User: The target is a DUF1436 family protein from an unclassified Paenibacillus. What is its binding site like?

Target sequence: MNFDFKDVTVYVDKSNDLFFVPHGIWTVHKVTAEVNNIVELRHPYNTEELQSVIEESFKRCYSQEVDNDFPKVTAIEKHLKIKGYKKAIKNKKVVNLHWDEEGYQVTPTTYSDKKGYVHQEGNTFFLGKELNESSLAEALLKAIRLSEN

Starting minibinder, 94 residues: SGADRAIEVFRELIDFVTDYKEKLAAQKALRNLEKAVADGSAEVPEHLITVATILQKSAERGHLDVLKSAEATQDEDGNVTLRLELPDKTIIIN

Computed backbone of the complex, before any changes:
Amino acid sequence: MNFDFKDVTVYVDKSNDLFFVPHGIWTVHKVTAEVNNIVELRHPYNTEELQSVIEESFKRCYSQEVDNDFPKVTAIEKHLKIKGYKKAIKNKKVVNLHWDEEGYQVTPTTYSDKKGYVHQEGNTFFLGKELNESSLAEALLKAIRLSEN
Amino acid sequence: SGADRAIEVFRELIDFVTDYKEKLAAQKALRNLEKAVADGSAEVPEHLITVATILQKSAERGHLDVLKSAEATQDEDGNVTLRLELPDKTIIIN
């Protein structure tokens, strides 16, 4: 099964440590979803380190299949060894990293108890298909500042 | 059309999924449905069932409180009926 897009979920904690969760293939439903192949980057980091981790995270997007059933325990819960999605995401921001035929996109989110993380669609950074050495890293840093937990 | 109405209702429900990975999966399934409808695809019924299934799973896990249940049934002619139970009403889409 081939997809014409890739997604990476970036969780950002209060210490600005980053958890990059690539999306794998969910064949049964013909979509993609988070898999536990997380890349972690602890603060402090520079733009070059950040760009490299983002690129590695996109490379991981096809590395695993999602279980045929809905996974009961999320990737972030398994990685942090915290039982319960709501506890695992407490005090964390989310930024969505997306790639498709039109190029790379970085979207900040706002968290609410009623809706969870909601994309700030008006604040999406569109980076096109061709990137300089730091375009994704710079957009991610801006999106983190715009995101609300 | 029924499919167009289903898309509108699904889009509204997906907004209230509180687990982000489930919300994204539902959005991707909805995008597949939207494309199938736009293309006049024979797979529209399958895509309707997929979105309903994902939302039902989210509701079962307590991640979509505005939805009690979602059921998609397909008759012998391939037509799908969606039955969506909300706390205060039932939505039926043929």

Advisor: The site spans strands and neighboring helices and loops. The target presents rings, including Trp26, His29, Phe70 and Tyr117, among charged residues such as Lys30 and Lys115. All structures and binding effects here are computed, so experiments might show something different.

User: What happens with isoleucine in place of Lys23, tyrosine in place of Ala25 and asparagine in place of Ser58 in the binder?

Advisor: This candidate is predicted to diminish binding sharply. In the starting binder's second helix, Lys23 hydrogen-bonds to the target backbone at Lys115 and Tyr117, while Ala25 rests against target Trp26. Ser58, in the third helix, grazes target Phe70. The variant cannot be placed reliably, and no single swap can be blamed. The start remains the working design.

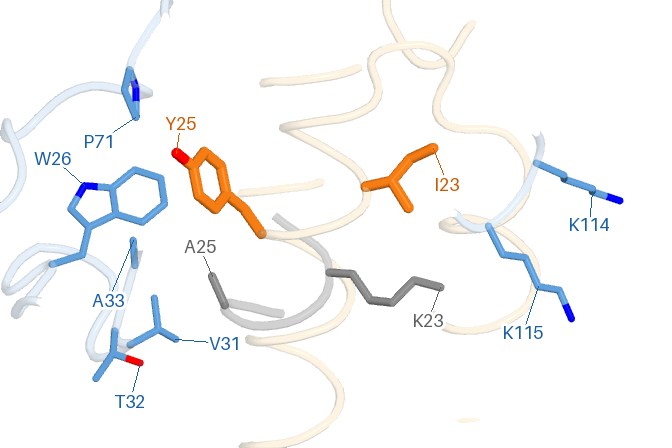
Isoleucine in place of Lys23 and tyrosine in place of Ala25 near target Trp26 and Lys115, with old side chains gray, new ones orange and target residues blue. These views use one predicted model apiece and draw its polar contacts as dashes; the text goes by what most predictions agree on, which may be fewer bonds.

User: What about alanine in place of Phe16?

Advisor: The modelled interaction gets much weaker. Phe16, in the binder's first helix, lies against target Lys115. Alanine probably leaves too little surface to support that lysine, though there is no dependable bound structure to inspect. Phenylalanine stays.

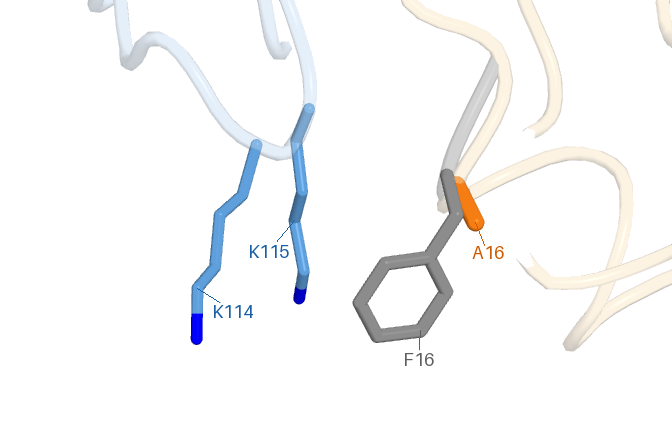
Alanine in place of Phe16, overlaid on the earlier pose beside target Lys114 and Lys115.

User: And isoleucine in place of Phe16?

Advisor: It is also expected to hurt badly, and is dropped. The binder's placement is again uncertain. Since a sizeable hydrophobic side chain does not suffice, the contact with target Lys115 may depend on the ring's reach or flat face.

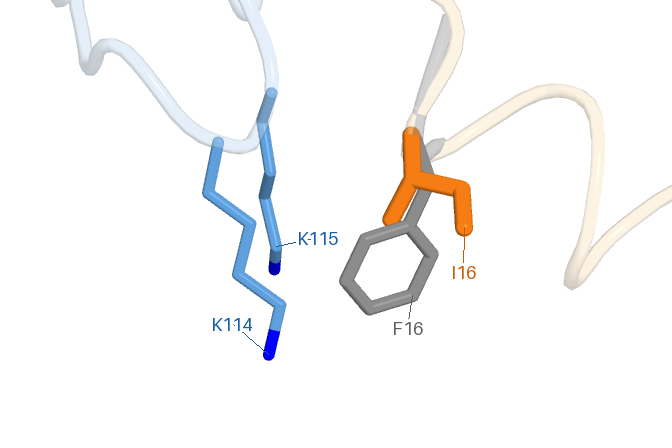
Isoleucine in place of Phe16, with target Lys114 and Lys115.

User: How does asparagine in place of Tyr20 fare?

Advisor: It is predicted to diminish binding greatly. At the start of the binder's second helix, Tyr20 nestles among target Thr9, Val94, Tyr117 and His119. It hydrogen-bonds to that histidine and, through its backbone, to target Tyr85. Asparagine yields no trustworthy arrangement, plausibly because a short amide cannot fill the ring's space. Tyrosine is kept.

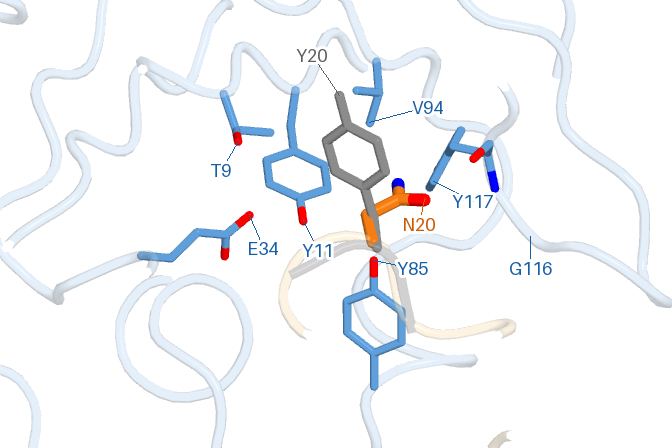
Asparagine in place of Tyr20, superimposed on the earlier pose among target Thr9, Tyr85, Val94 and Tyr117.

User: What does serine in place of Thr50 do?

Advisor: The modelled interaction gets stronger. Threonine, in the binder's third helix, leans on target His29; serine keeps that contact and adds a hydrogen bond. Shedding the methyl group may let the hydroxyl orient more favorably. Binder Thr53 also gains contact with target His29, and binder Phe16 with target Lys114. This becomes the working design.

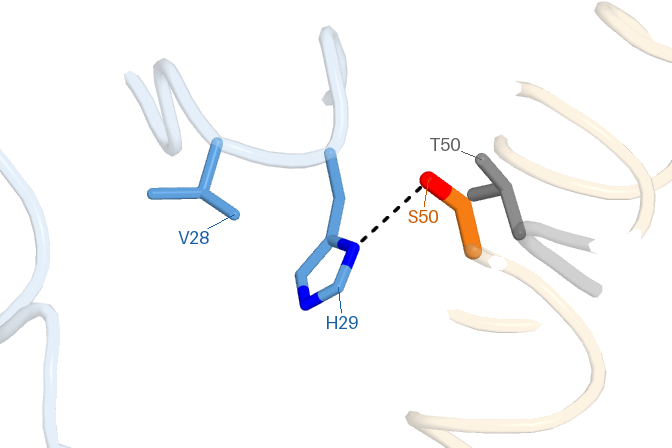
Serine in place of Thr50, beside target Val28 and His29.

User: And alanine in place of Glu46?

Advisor: That swap is expected to hurt considerably. Glu46, in the binder's third helix, forms a salt bridge with target Lys30, whereas alanine makes no lasting contact. Binder Lys28 also loses hydrogen bonds to the target's His23 and Thr32 backbone, suggesting that the charge pair steadies the surrounding interface. Glutamate stays.

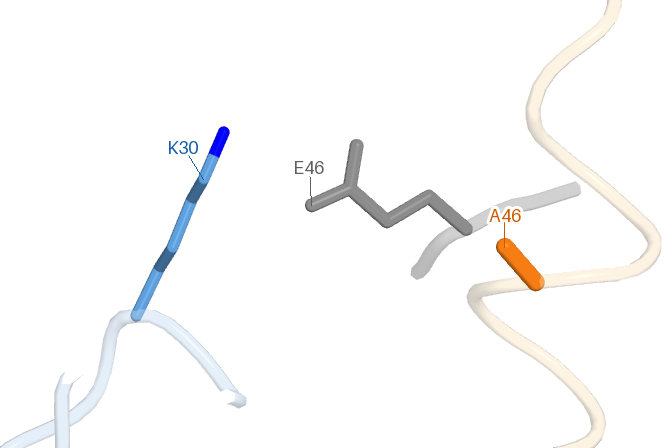
Alanine in place of Glu46, with target Lys30.

User: What about serine in place of Asp19, glutamine in place of Lys28 and glycine in place of Lys57?

Advisor: Together they are predicted to boost binding. At binder loop position 19, serine contacts target Tyr85 as aspartate does. In the second helix, glutamine gives up lysine's salt bridge to target Asp7 and hydrogen bond to target His23, but still meets the target's Phe5 and Val31 and hydrogen-bonds to its Thr32. Glycine, in the third helix, loses lysine's contact with target Phe70.

Elsewhere in the binder, Tyr20 gains a hydrogen bond to target Asn96, Ile54 reaches target Trp26, and Arg61 loses its bond to the target's Phe70 backbone. A shift in fit may outweigh the losses, but no swap can be credited alone. All three carry forward.

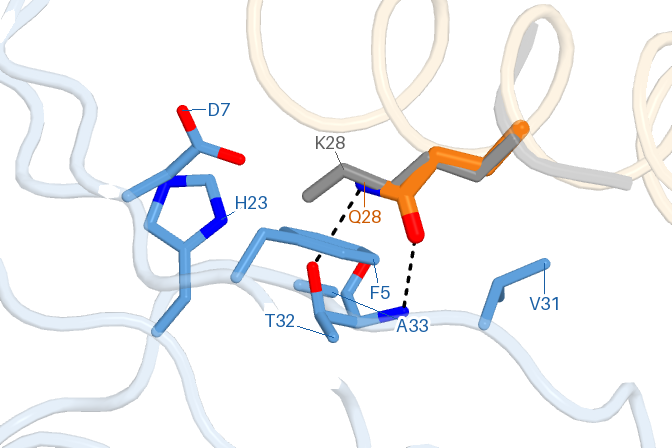
Glutamine in place of Lys28, near target Phe5, Asp7, His23, Val31 and Thr32.

User: How about valine in place of Tyr20?

Advisor: The modelled interaction becomes far weaker, with no settled placement for the binder. Valine is hydrophobic, but probably too short to reproduce tyrosine's packing, and its side chain cannot hydrogen-bond to target Asn96 or His119. The working design stands.

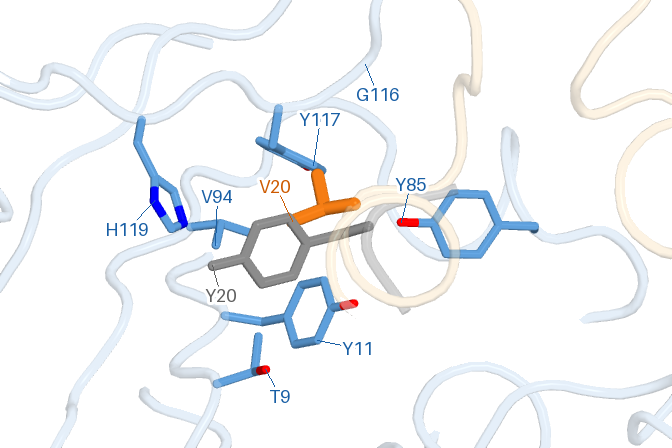
Valine in place of Tyr20, overlaid on the earlier pose near target Val94, Tyr117 and His119.

User: What comes of methionine in place of Lys23?

Advisor: This is predicted to diminish binding severely. The binder's lysine donates a hydrogen bond to the backbone of target Lys115, while methionine merely brushes target Tyr117. Their lengths are similar, so the charged amino group is likely what matters. Lysine is retained.

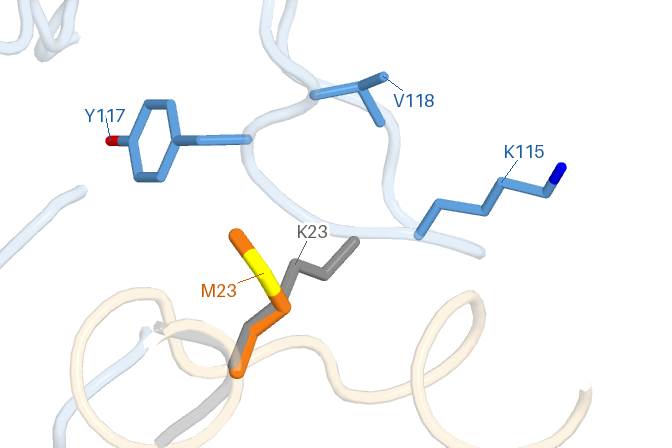
Methionine in place of Lys23, with target Lys115, Tyr117 and Val118.

User: And glutamate in place of Tyr20?

Advisor: It is expected to hurt greatly and is set aside. No reliable complex emerges. Putting a charge where the ring meets target Val94 and Tyr117 may be costly, but the missing ring is the explanation that also fits asparagine and valine.

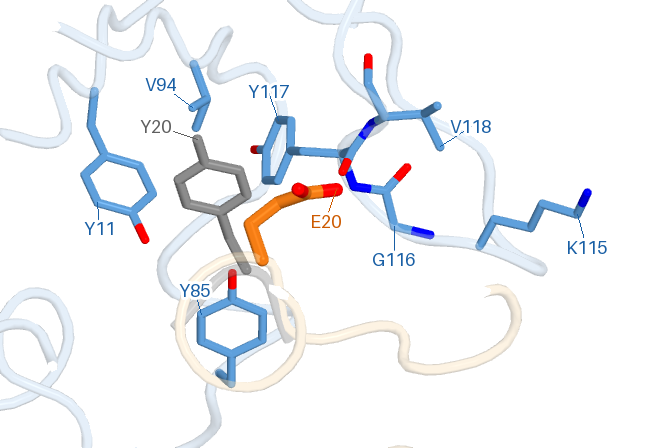
Glutamate in place of Tyr20, superimposed on the earlier pose beside target Tyr85, Val94 and Tyr117.

User: What happens with aspartate in place of Val17, phenylalanine in place of Glu43 and phenylalanine in place of His63?

Advisor: The modelled interaction weakens drastically. In the working design's loops, Val17 skims target Lys115 and Gly116, and His63 skims target Tyr85. Glu43, in its third helix, forms a salt bridge with target Lys30. Removing that charge could contribute, but the candidate's position is unresolved and the swaps' effects cannot be separated. None is kept.

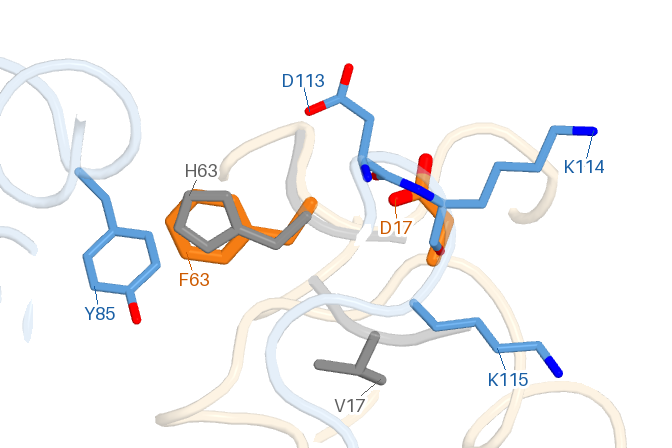
Aspartate in place of Val17 and phenylalanine in place of His63, with target Tyr85, Asp113, Lys114 and Lys115.

User: How about glutamine in place of Glu22, arginine in place of Asn32 and isoleucine in place of Thr53?

Advisor: This combination is predicted to diminish binding substantially. Each position keeps its partner: in the binder's second helix, residue 22 touches target Phe70 and residue 32 bonds to the target's Lys30 backbone, while in the third, residue 53 meets target His29. Arginine even adds contact with target Phe3.

Despite further gains elsewhere, binder Glu43 loses its salt bridge to target Lys30, and binder Ser19 and Ile54 lose contact with target Tyr85 and Trp26, respectively. Arginine's positive charge might disturb the pairing around that lysine, though this candidate does not isolate it. The working design is unchanged.

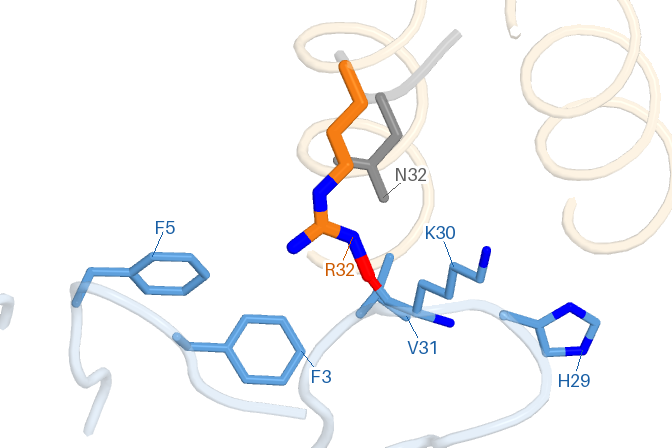
Arginine in place of Asn32, near target Phe3, Phe5 and Lys30.

User: What does serine in place of Thr18 do?

Advisor: The modelled interaction stays about the same. This binder loop threonine rests on target Lys115, whereas serine only grazes that lysine and nearby residues. The closer contact apparently adds little. Threonine remains.

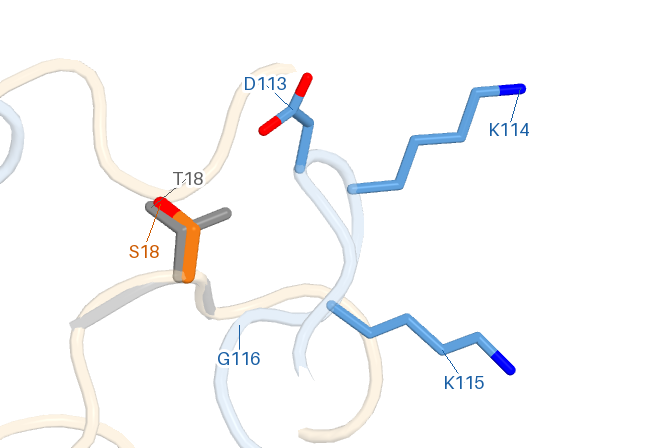
Serine in place of Thr18, beside target Asp113, Lys114, Lys115 and Gly116.

User: And methionine in place of Leu24?

Advisor: The swap is expected to help. Leucine, in the binder's second helix, lightly touches target His23, Asn96 and His119. Methionine does likewise and just reaches target Asp7, while binder His63 settles against target Tyr85. A flexible, unbranched chain may fit more easily, but these faint contacts do not clearly explain the gain. Methionine joins the working design.

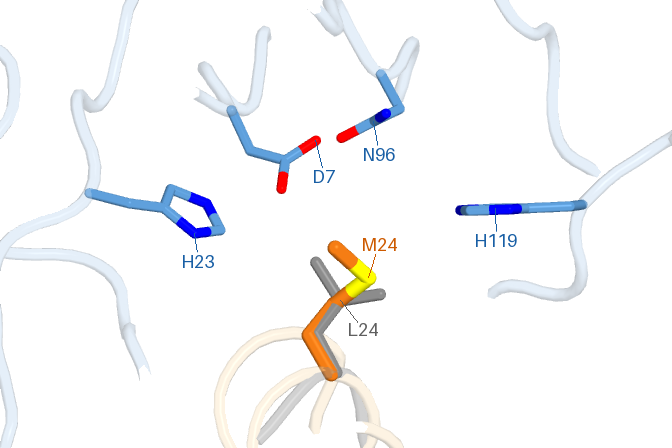
Methionine in place of Leu24, among target Asp7, His23, Asn96 and His119.

User: What about asparagine in place of Lys21?

Advisor: It is predicted to boost binding. Lysine, in the binder's second helix, lies along target Ala33, Glu34 and Phe70. Asparagine keeps the Glu34 contact and hydrogen-bonds to that residue's backbone, and binder Arg61 gains packing against target Phe70. A short, well-placed amide seems to suit this spot better than a long charged chain. The swap is kept.

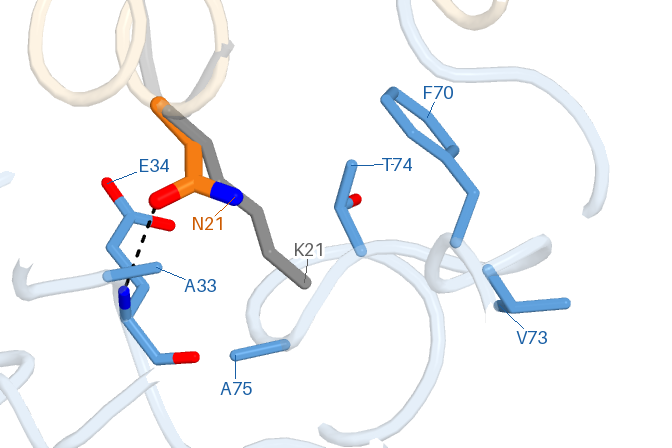
Asparagine in place of Lys21, with target Ala33, Glu34 and Phe70.

User: Which design comes out best overall?

Advisor: The one carrying Ser19, Asn21, Met24, Gln28, Ser50 and Gly57. Its modelled interaction is far stronger than the start's, and its interface is predicted with confidence.

Final sequence: SGADRAIEVFRELIDFVTSYNEKMAAQQALRNLEKAVADGSAEVPEHLISVATILQGSAERGHLDVLKSAEATQDEDGNVTLRLELPDKTIIIN

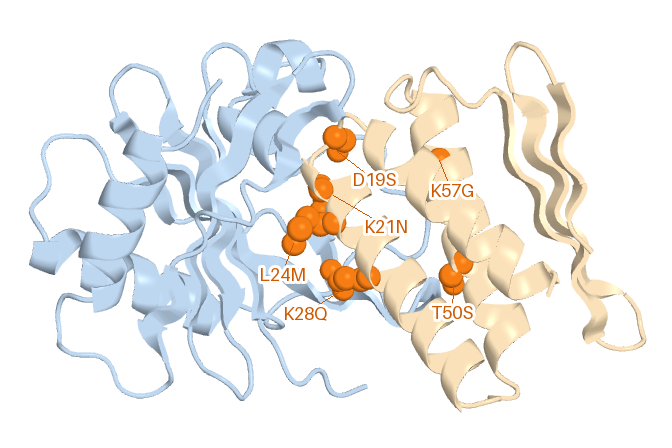
The whole final complex, with the target pale blue, the binder pale orange and side chains that differ from the start as orange spheres.

User: So what does this target want from a binder?

Advisor: The predictions favor two aromatic anchors on the binder: Phe16 against target Lys115, and Tyr20 among target Thr9, Val94, Tyr117 and His119. They also favor binder Lys23 bonding to the target backbone, and an acidic side chain at binder position 46, possibly 43 too, facing target Lys30.

Around these, they prefer small hydrogen-bonding residues, with binder Ser50 at target His29 and binder Asn21 at target Glu34, plus methionine at binder position 24. The binder's Ser19, Gln28 and Gly57 are supported only as a group, and its position 18 tolerates serine. The changes to avoid are trading either anchor ring for a smaller, nonaromatic side chain and removing the charge from binder Lys23 or Glu46.